# Designing a minibinder for Vespula peptide deformylase

The target is peptide deformylase from Vespula.

Target sequence: MRKIKRAFRRFVYQSESKPPYFHITQVGDPVLRTPTLPVNLEVIQFFQFQMVIKQMKIIMEIYDTFGLSACQIGLPWKVFMIQVTEKHLKDVGENLMKIREMEVIPLQVFINPTIRIIDHRLVSFPEVCASVRGYSAEVPRAREVEIKAFNESSEEVTVRFKGWAARIIQHEMDHLNNHRS

Starting binder: MSFAFQLYKYFIKQMPYYTFDEQKLTLNELLGFFKKEYKETKEEIAAIKSGSAPGATEEDLEEAEIYAEELEVLIEEAEEELEEVKEEEKNA

In silico complex, binder last:
Amino acid sequence: MRKIKRAFRRFVYQSESKPPYFHITQVGDPVLRTPTLPVNLEVIQFFQFQMVIKQMKIIMEIYDTFGLSACQIGLPWKVFMIQVTEKHLKDVGENLMKIREMEVIPLQVFINPTIRIIDHRLVSFPEVCASVRGYSAEVPRAREVEIKAFNESSEEVTVRFKGWAARIIQHEMDHLNNHRS
Amino acid sequence: MSFAFQLYKYFIKQMPYYTFDEQKLTLNELLGFFKKEYKETKEEIAAIKSGSAPGATEEDLEEAEIYAEELEVLIEEAEEELEEVKEEEKNA
């Protein structure tokens, strides 16, 4: 009896396609509408949580994206990361980089982030999202923001971003708040 | 579904890719977390029922009771899984 119930429960769990994915989920996937859950801070140092962070870093590199939220790989958690490499910027012209205030941003992980607007002036640029393939939209964003969060080492951090990085941050915060703009 | 439940579902998916030591480490970490959350949730329920938690609603009590029941299942499942991992390791 007990062994049969265990086998049934394992079957139910294993028979479903389960996050985290090795692909980025697309619009229409229920996970993108699921309320995000804060991470219990003691879990950050758990082996499996660190493996999720590693998987997100790999996916971001494969898809060559500036940001990635955990919900985009099927986990409705308040986690995102950001990176802008020199390789990202090499194909962007100097004029566009200046106009959009683009700069290299080292990889940073934000867990349970909160955002505060520092410079409320709005700037509109086209945005694309890996979860909404083939679409772009003009989106107004604040020019400078402050993120308060924990990093993957369980340290509390406060970081300010301006320009393009501020745009990426606000885009990723929309994912955490289930806001689709 | 709770964050605790999500952690356990993720473990079940990744388990075949972990070594026996990694599986045991993960299950022990999960059990420690689930048991701590269970204890704290039972204390919250007791405080609400005794009137020692002013401002707590009937919804707060119901949510805590549901979470405690979920944690009971997670603890039982994780303990059973840990024993199975140890048995598989012995036969490997």

All structures here are predictions, and every verdict on binding is computed from them, not measured.

## 1. What does L30→T + E81→M do?

The design runs level in silico with the starting binder, which remains the reference. Binder position 30 only grazes target F46 with either side chain. Methionine loses E81's salt bridges to target R6 and R10, and binder E77 loses its bridge to target R9, suggesting these charge pairs are dispensable.

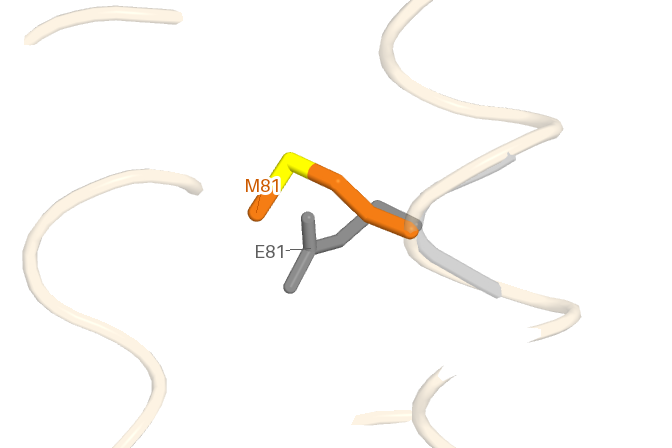
E81→M, with the old side chain gray and the new orange; target residues, blue in the close-ups, are too distant to appear here. These views use one predicted model apiece and draw its polar contacts as dashes; the description keeps to bonds found in a majority of the models.

## 2. How does F11→H + E80→R fare?

It underperforms badly in silico, with no reliable pose. Binder F11 rests against target Q48 in the reference, while E80 just brushes target R2. A more polar ring or repulsion between arginines could be responsible.

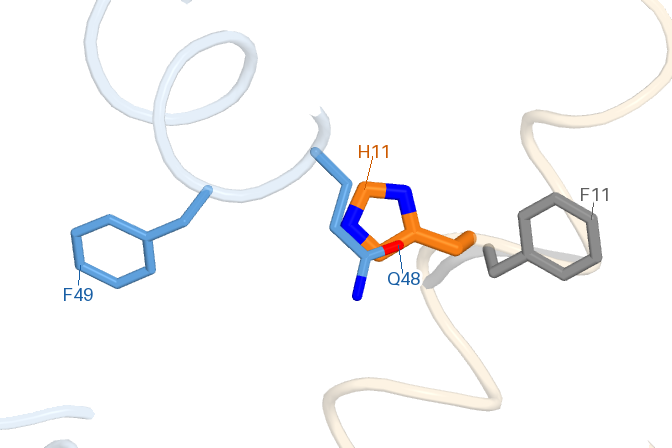
F11→H beside target Q48 and F49, overlaid on the reference pose.

## 3. What follows from K13→N + E29→R?

This pair is predicted to weaken binding sharply, leaving the pose uncertain. In the reference, binder K13 lies against target K18, and E29 contacts target F46 and hydrogen-bonds to the backbone of F47. Arginine cannot accept a hydrogen bond as glutamate can, which may matter.

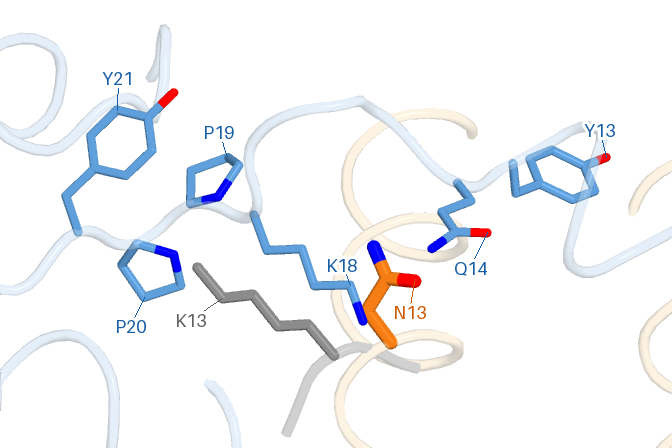
K13→N near target Y13, K18 and P19.

## 4. What happens with L7→K + E84→D?

The design comes out far behind in the prediction and has no dependable placement. Lysine puts a charge where binder L7 meets hydrophobic target V43 and W77, plausibly a costly mismatch. Aspartate also shortens the side chain that forms a salt bridge with target R6.

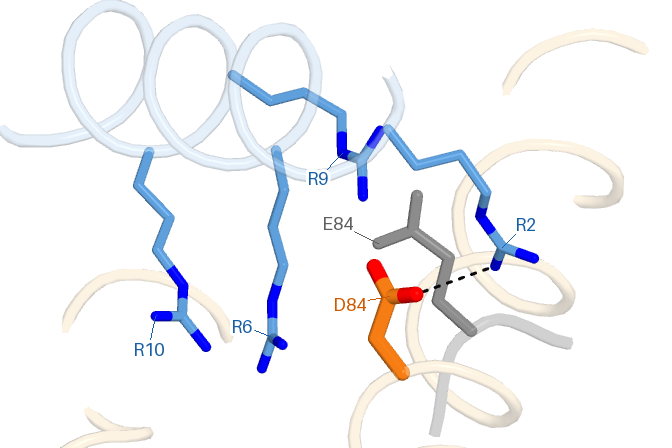
E84→D near target R2, R6, R9 and R10.

## 5. Where does F11→N + F33→H land?

It is expected to be a much weaker binder, and its pose is unresolved. In the reference, binder F11 touches target Q48, and F33 spreads across target N40, E42, V43 and F46. Both replacements are smaller and more polar, probably sacrificing hydrophobic packing.

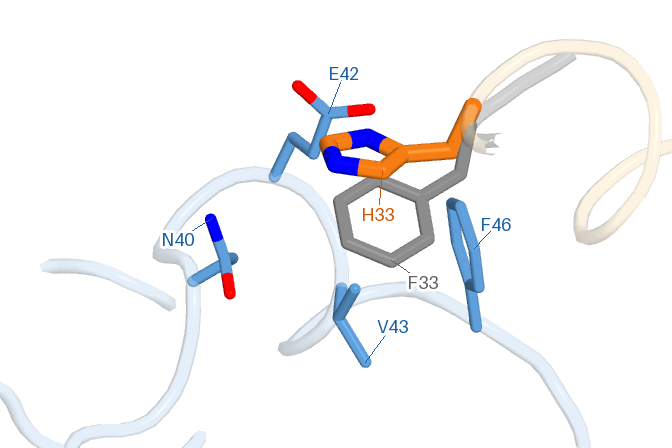
F33→H by target N40, E42, V43 and F46, overlaid on the reference pose.

## 6. What is the effect of E22→I + L30→N?

Predicted binding weakens greatly, and no trustworthy complex emerges. Binder E22 leans on target F47 in the reference, whereas L30 hardly reaches target F46. Isoleucine and asparagine both suit helices less well than the residues they replace, so the binder's second helix may suffer.

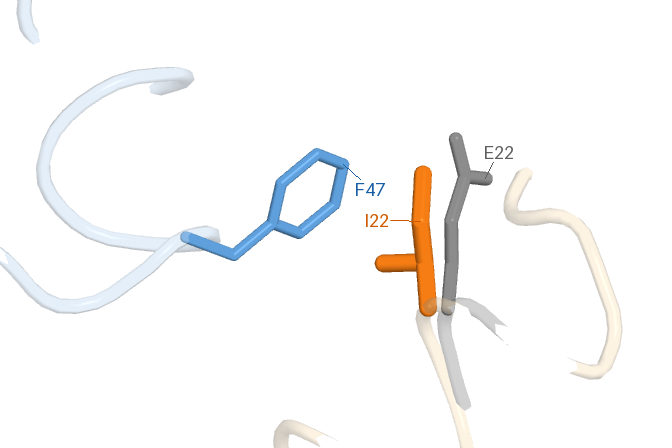
E22→I beside target F47, overlaid on the reference pose.

## 7. How does Y10→I + F33→M compare?

The design underperforms in silico, without a convincing pose. Two binder rings disappear: Y10, which lies against target P19, P20 and V52, and F33, which covers target V43 and F46. Both replacements are hydrophobic, hinting that flat shape matters at one site or both.

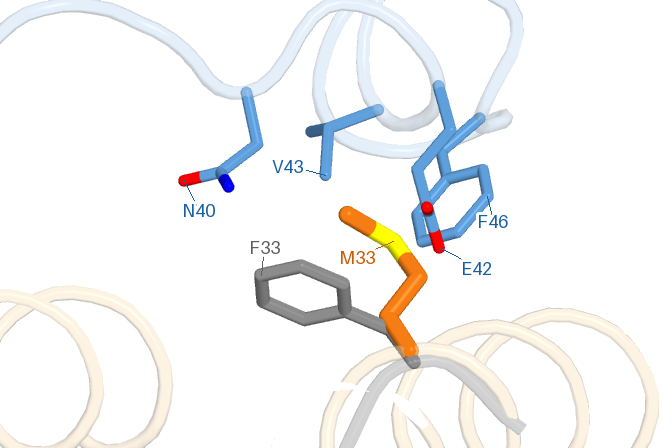
F33→M by target N40, E42, V43 and F46, overlaid on the reference pose.

## 8. What comes of Y18→M + E29→Q?

The design outperforms the reference in silico and takes its place. Binder loop residue 18 trades target F47 for Q48. Q29 keeps glutamate's contact with target F46 and its hydrogen bond to the F47 backbone, perhaps suiting these rings better without a charge. Other contacts change too, with binder F5 and Y8 reaching target F8, so the credit cannot be assigned.

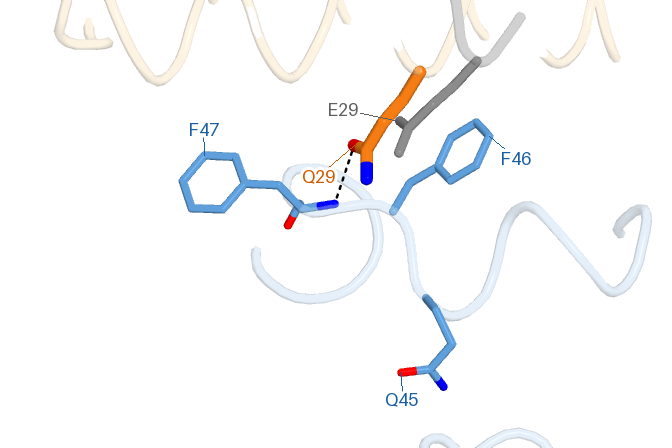
E29→Q beside target Q45, F46 and F47.

## 9. What does M15→L + M18→Y change?

This pair is predicted to strengthen binding, and both replacements carry forward. The restored binder Y18 spans target F47, Q48 and M51, where methionine reaches only Q48. L15 skims target Q48, which M15 does not steadily touch. Binder Q6 and the F11 backbone gain hydrogen bonds to target W77 and Q48 respectively, while the contacts with target F8 vanish. Broader coverage around Q48 may explain the gain.

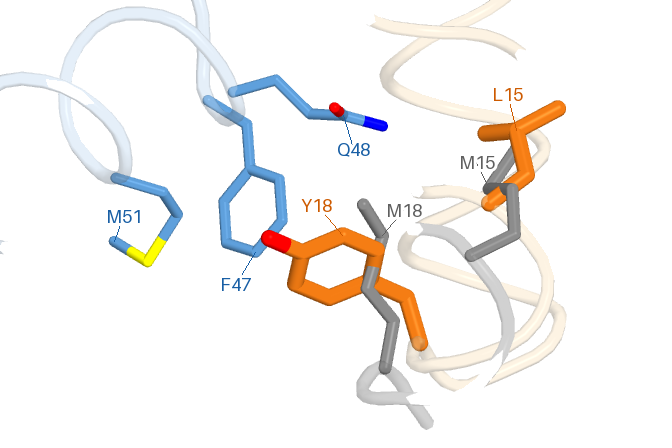
M18→Y and M15→L near target F47, Q48 and M51.

## 10. How does Q6→A + K13→L turn out?

The prediction is essentially unchanged, so the reference stays. Alanine gives up binder Q6's contact with target P76 and hydrogen bond to W77. Binder L13 keeps target K18 and adds target Y13, possibly offsetting that loss.

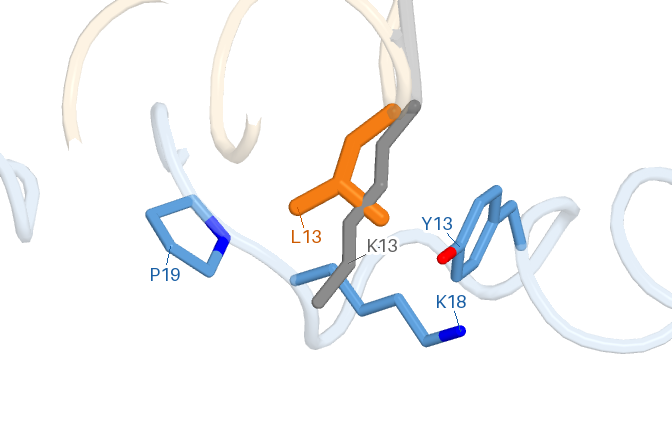
K13→L near target Y13, K18 and P19.

## 11. What results from E22→S + L25→F?

A much weaker binder is expected, with no well-defined pose. Binder E22 and L25 both press against target F47 in the reference. Shrinking one and enlarging the other may spoil the fit around that ring.

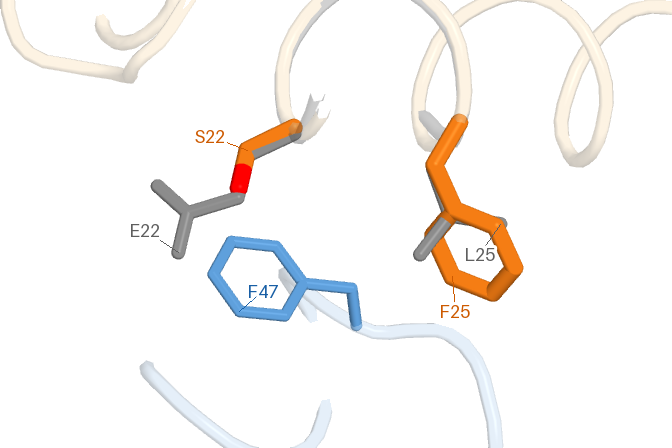
L25→F and E22→S around target F47, overlaid on the reference pose.

## 12. What about Y17→L + Q29→Y?

The design falls far behind in the prediction and cannot be placed reliably. Binder Y17 has no lasting target contact, which points tentatively to position 29. Tyrosine may be too bulky to fit against target F46 while preserving glutamine's hydrogen bond to the F47 backbone.

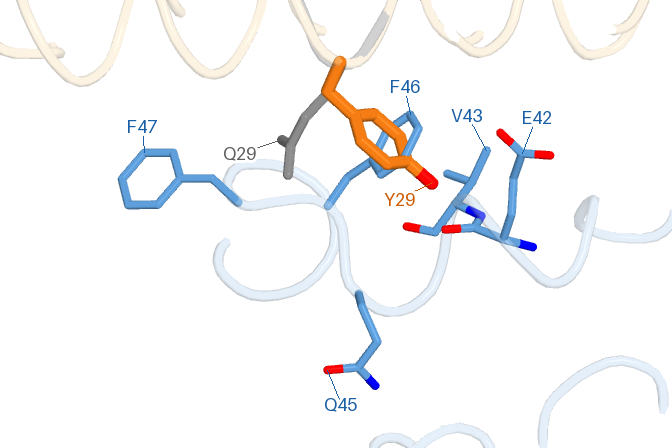
Q29→Y near target F46 and F47, overlaid on the reference pose.

## 13. How does F11→L + E22→Q perform?

It underperforms heavily in silico. Binder L11 still touches target Q48, but loses F11's backbone hydrogen bond to it and the contact with target F49. Binder Q22 keeps target F47. These modest changes do not fully explain so large a drop.

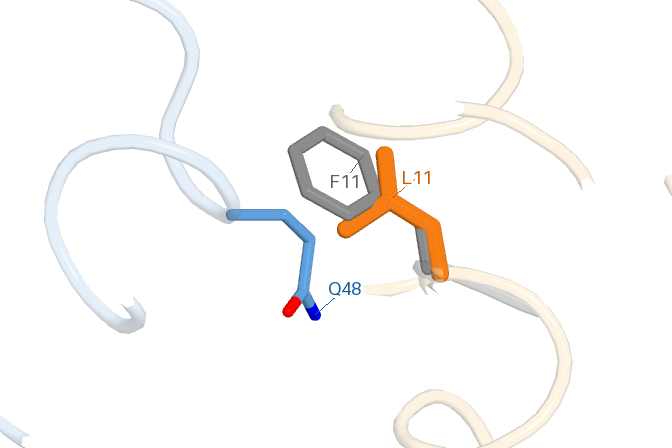
F11→L beside target Q48.

## 14. Where does Q6→R + Q14→E leave the design?

It is expected to be a weaker binder. Binder R6 retains target P76 but loses the hydrogen bond to W77, and binder position 14 stops brushing target P19 and P20. Design 10 loses the same bond without a net penalty, so the new charges may also contribute.

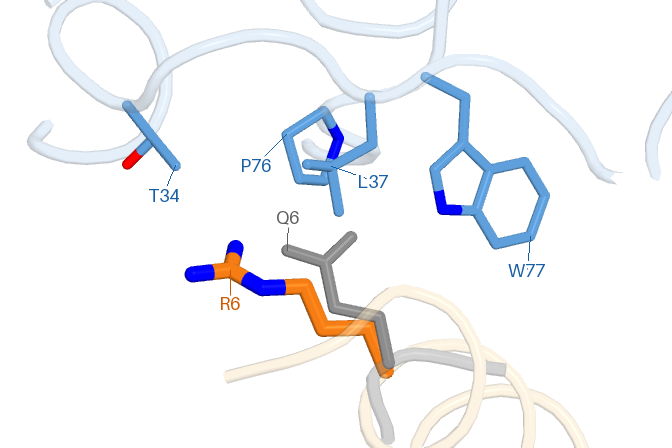
Q6→R near target L37, P76 and W77.

## 15. What happens with Y10→H + K13→S?

The design comes out ahead in the prediction and becomes the reference. Binder H10 keeps tyrosine's contacts with target L75 and W77, exchanges P19 for P20, and adds packing and a hydrogen bond with Q48. Binder S13 stays against target K18 and hydrogen-bonds to the P19 backbone. Both smaller side chains find polar partners, so either or both could account for the gain.

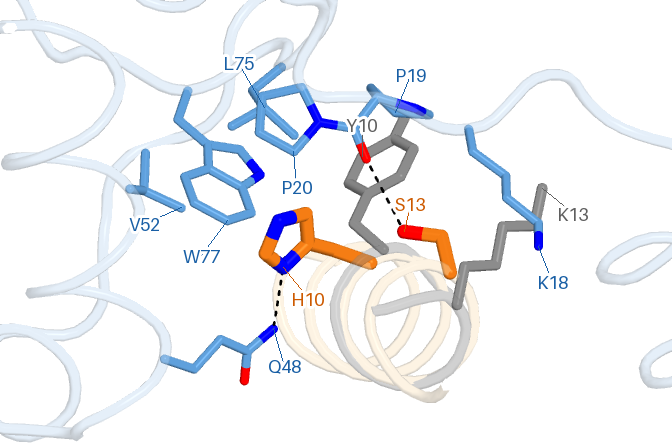
Y10→H and K13→S among target K18, P19, P20, Q48, L75 and W77.

## 16. What does K9→M + S13→Y do?

The pair is predicted to weaken binding and is not kept. Binder M9 loses lysine's faint contact with target E16. Binder Y13 still meets target K18 but lacks serine's hydrogen bond to the P19 backbone. The pose shifts and binder H10 leaves target P20, perhaps to accommodate the larger ring.

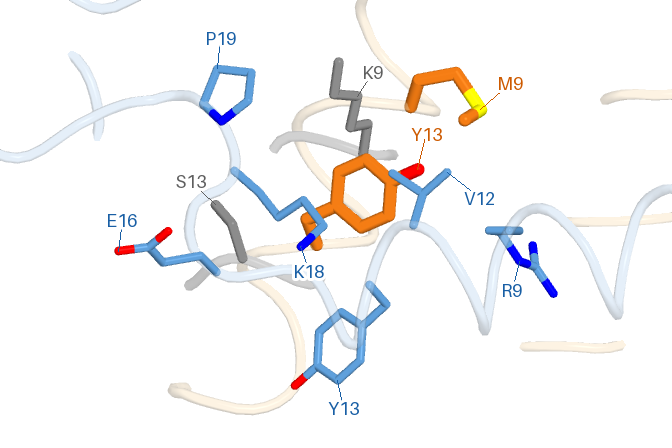
S13→Y and K9→M near target Y13, E16, K18 and P19.

## Which design is best overall?

Design 15 far outperforms the start in silico and has a confidently predicted interface. Its net replacements are Y10→H + K13→S + M15→L + E29→Q.

Final binder: MSFAFQLYKHFISQLPYYTFDEQKLTLNQLLGFFKKEYKETKEEIAAIKSGSAPGATEEDLEEAEIYAEELEVLIEEAEEELEEVKEEEKNA

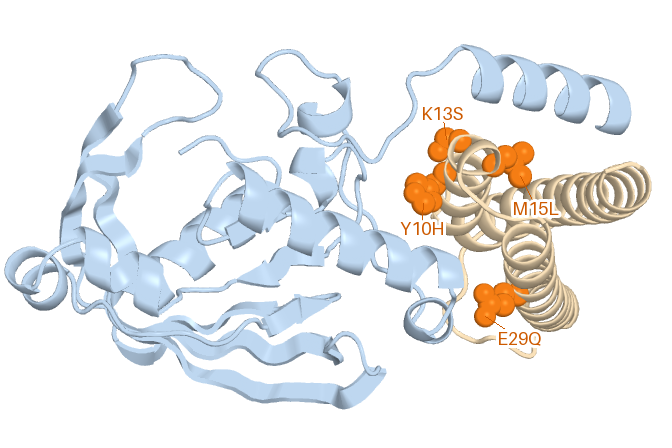
The final complex, with the target pale blue, the binder pale orange and the changed side chains as orange spheres.

## What does this target want from a binder?

The predictions favor hydrophobic packing supported by neutral hydrogen bonds. Binder F3 and L7 cover target V43 and W77, F33 covers target V43 and F46, and binder Y18, E22 and L25 surround target F47. Binder H10 supplies a compact polar ring for target Q48, while S13 and Q14 bond to the target's P19 backbone and Q29 to its F47 backbone. Binder K36 pairs with target E42, but the initial salt bridges to target arginines appear unnecessary.

Because replacements come in pairs, the cautions are tentative. The predictions favor retaining binder F11, E22 and F33, since every design replacing one falls behind. They also argue against a charge at binder position 7, an aromatic ring at 13 or 25, and arginine or tyrosine at 29.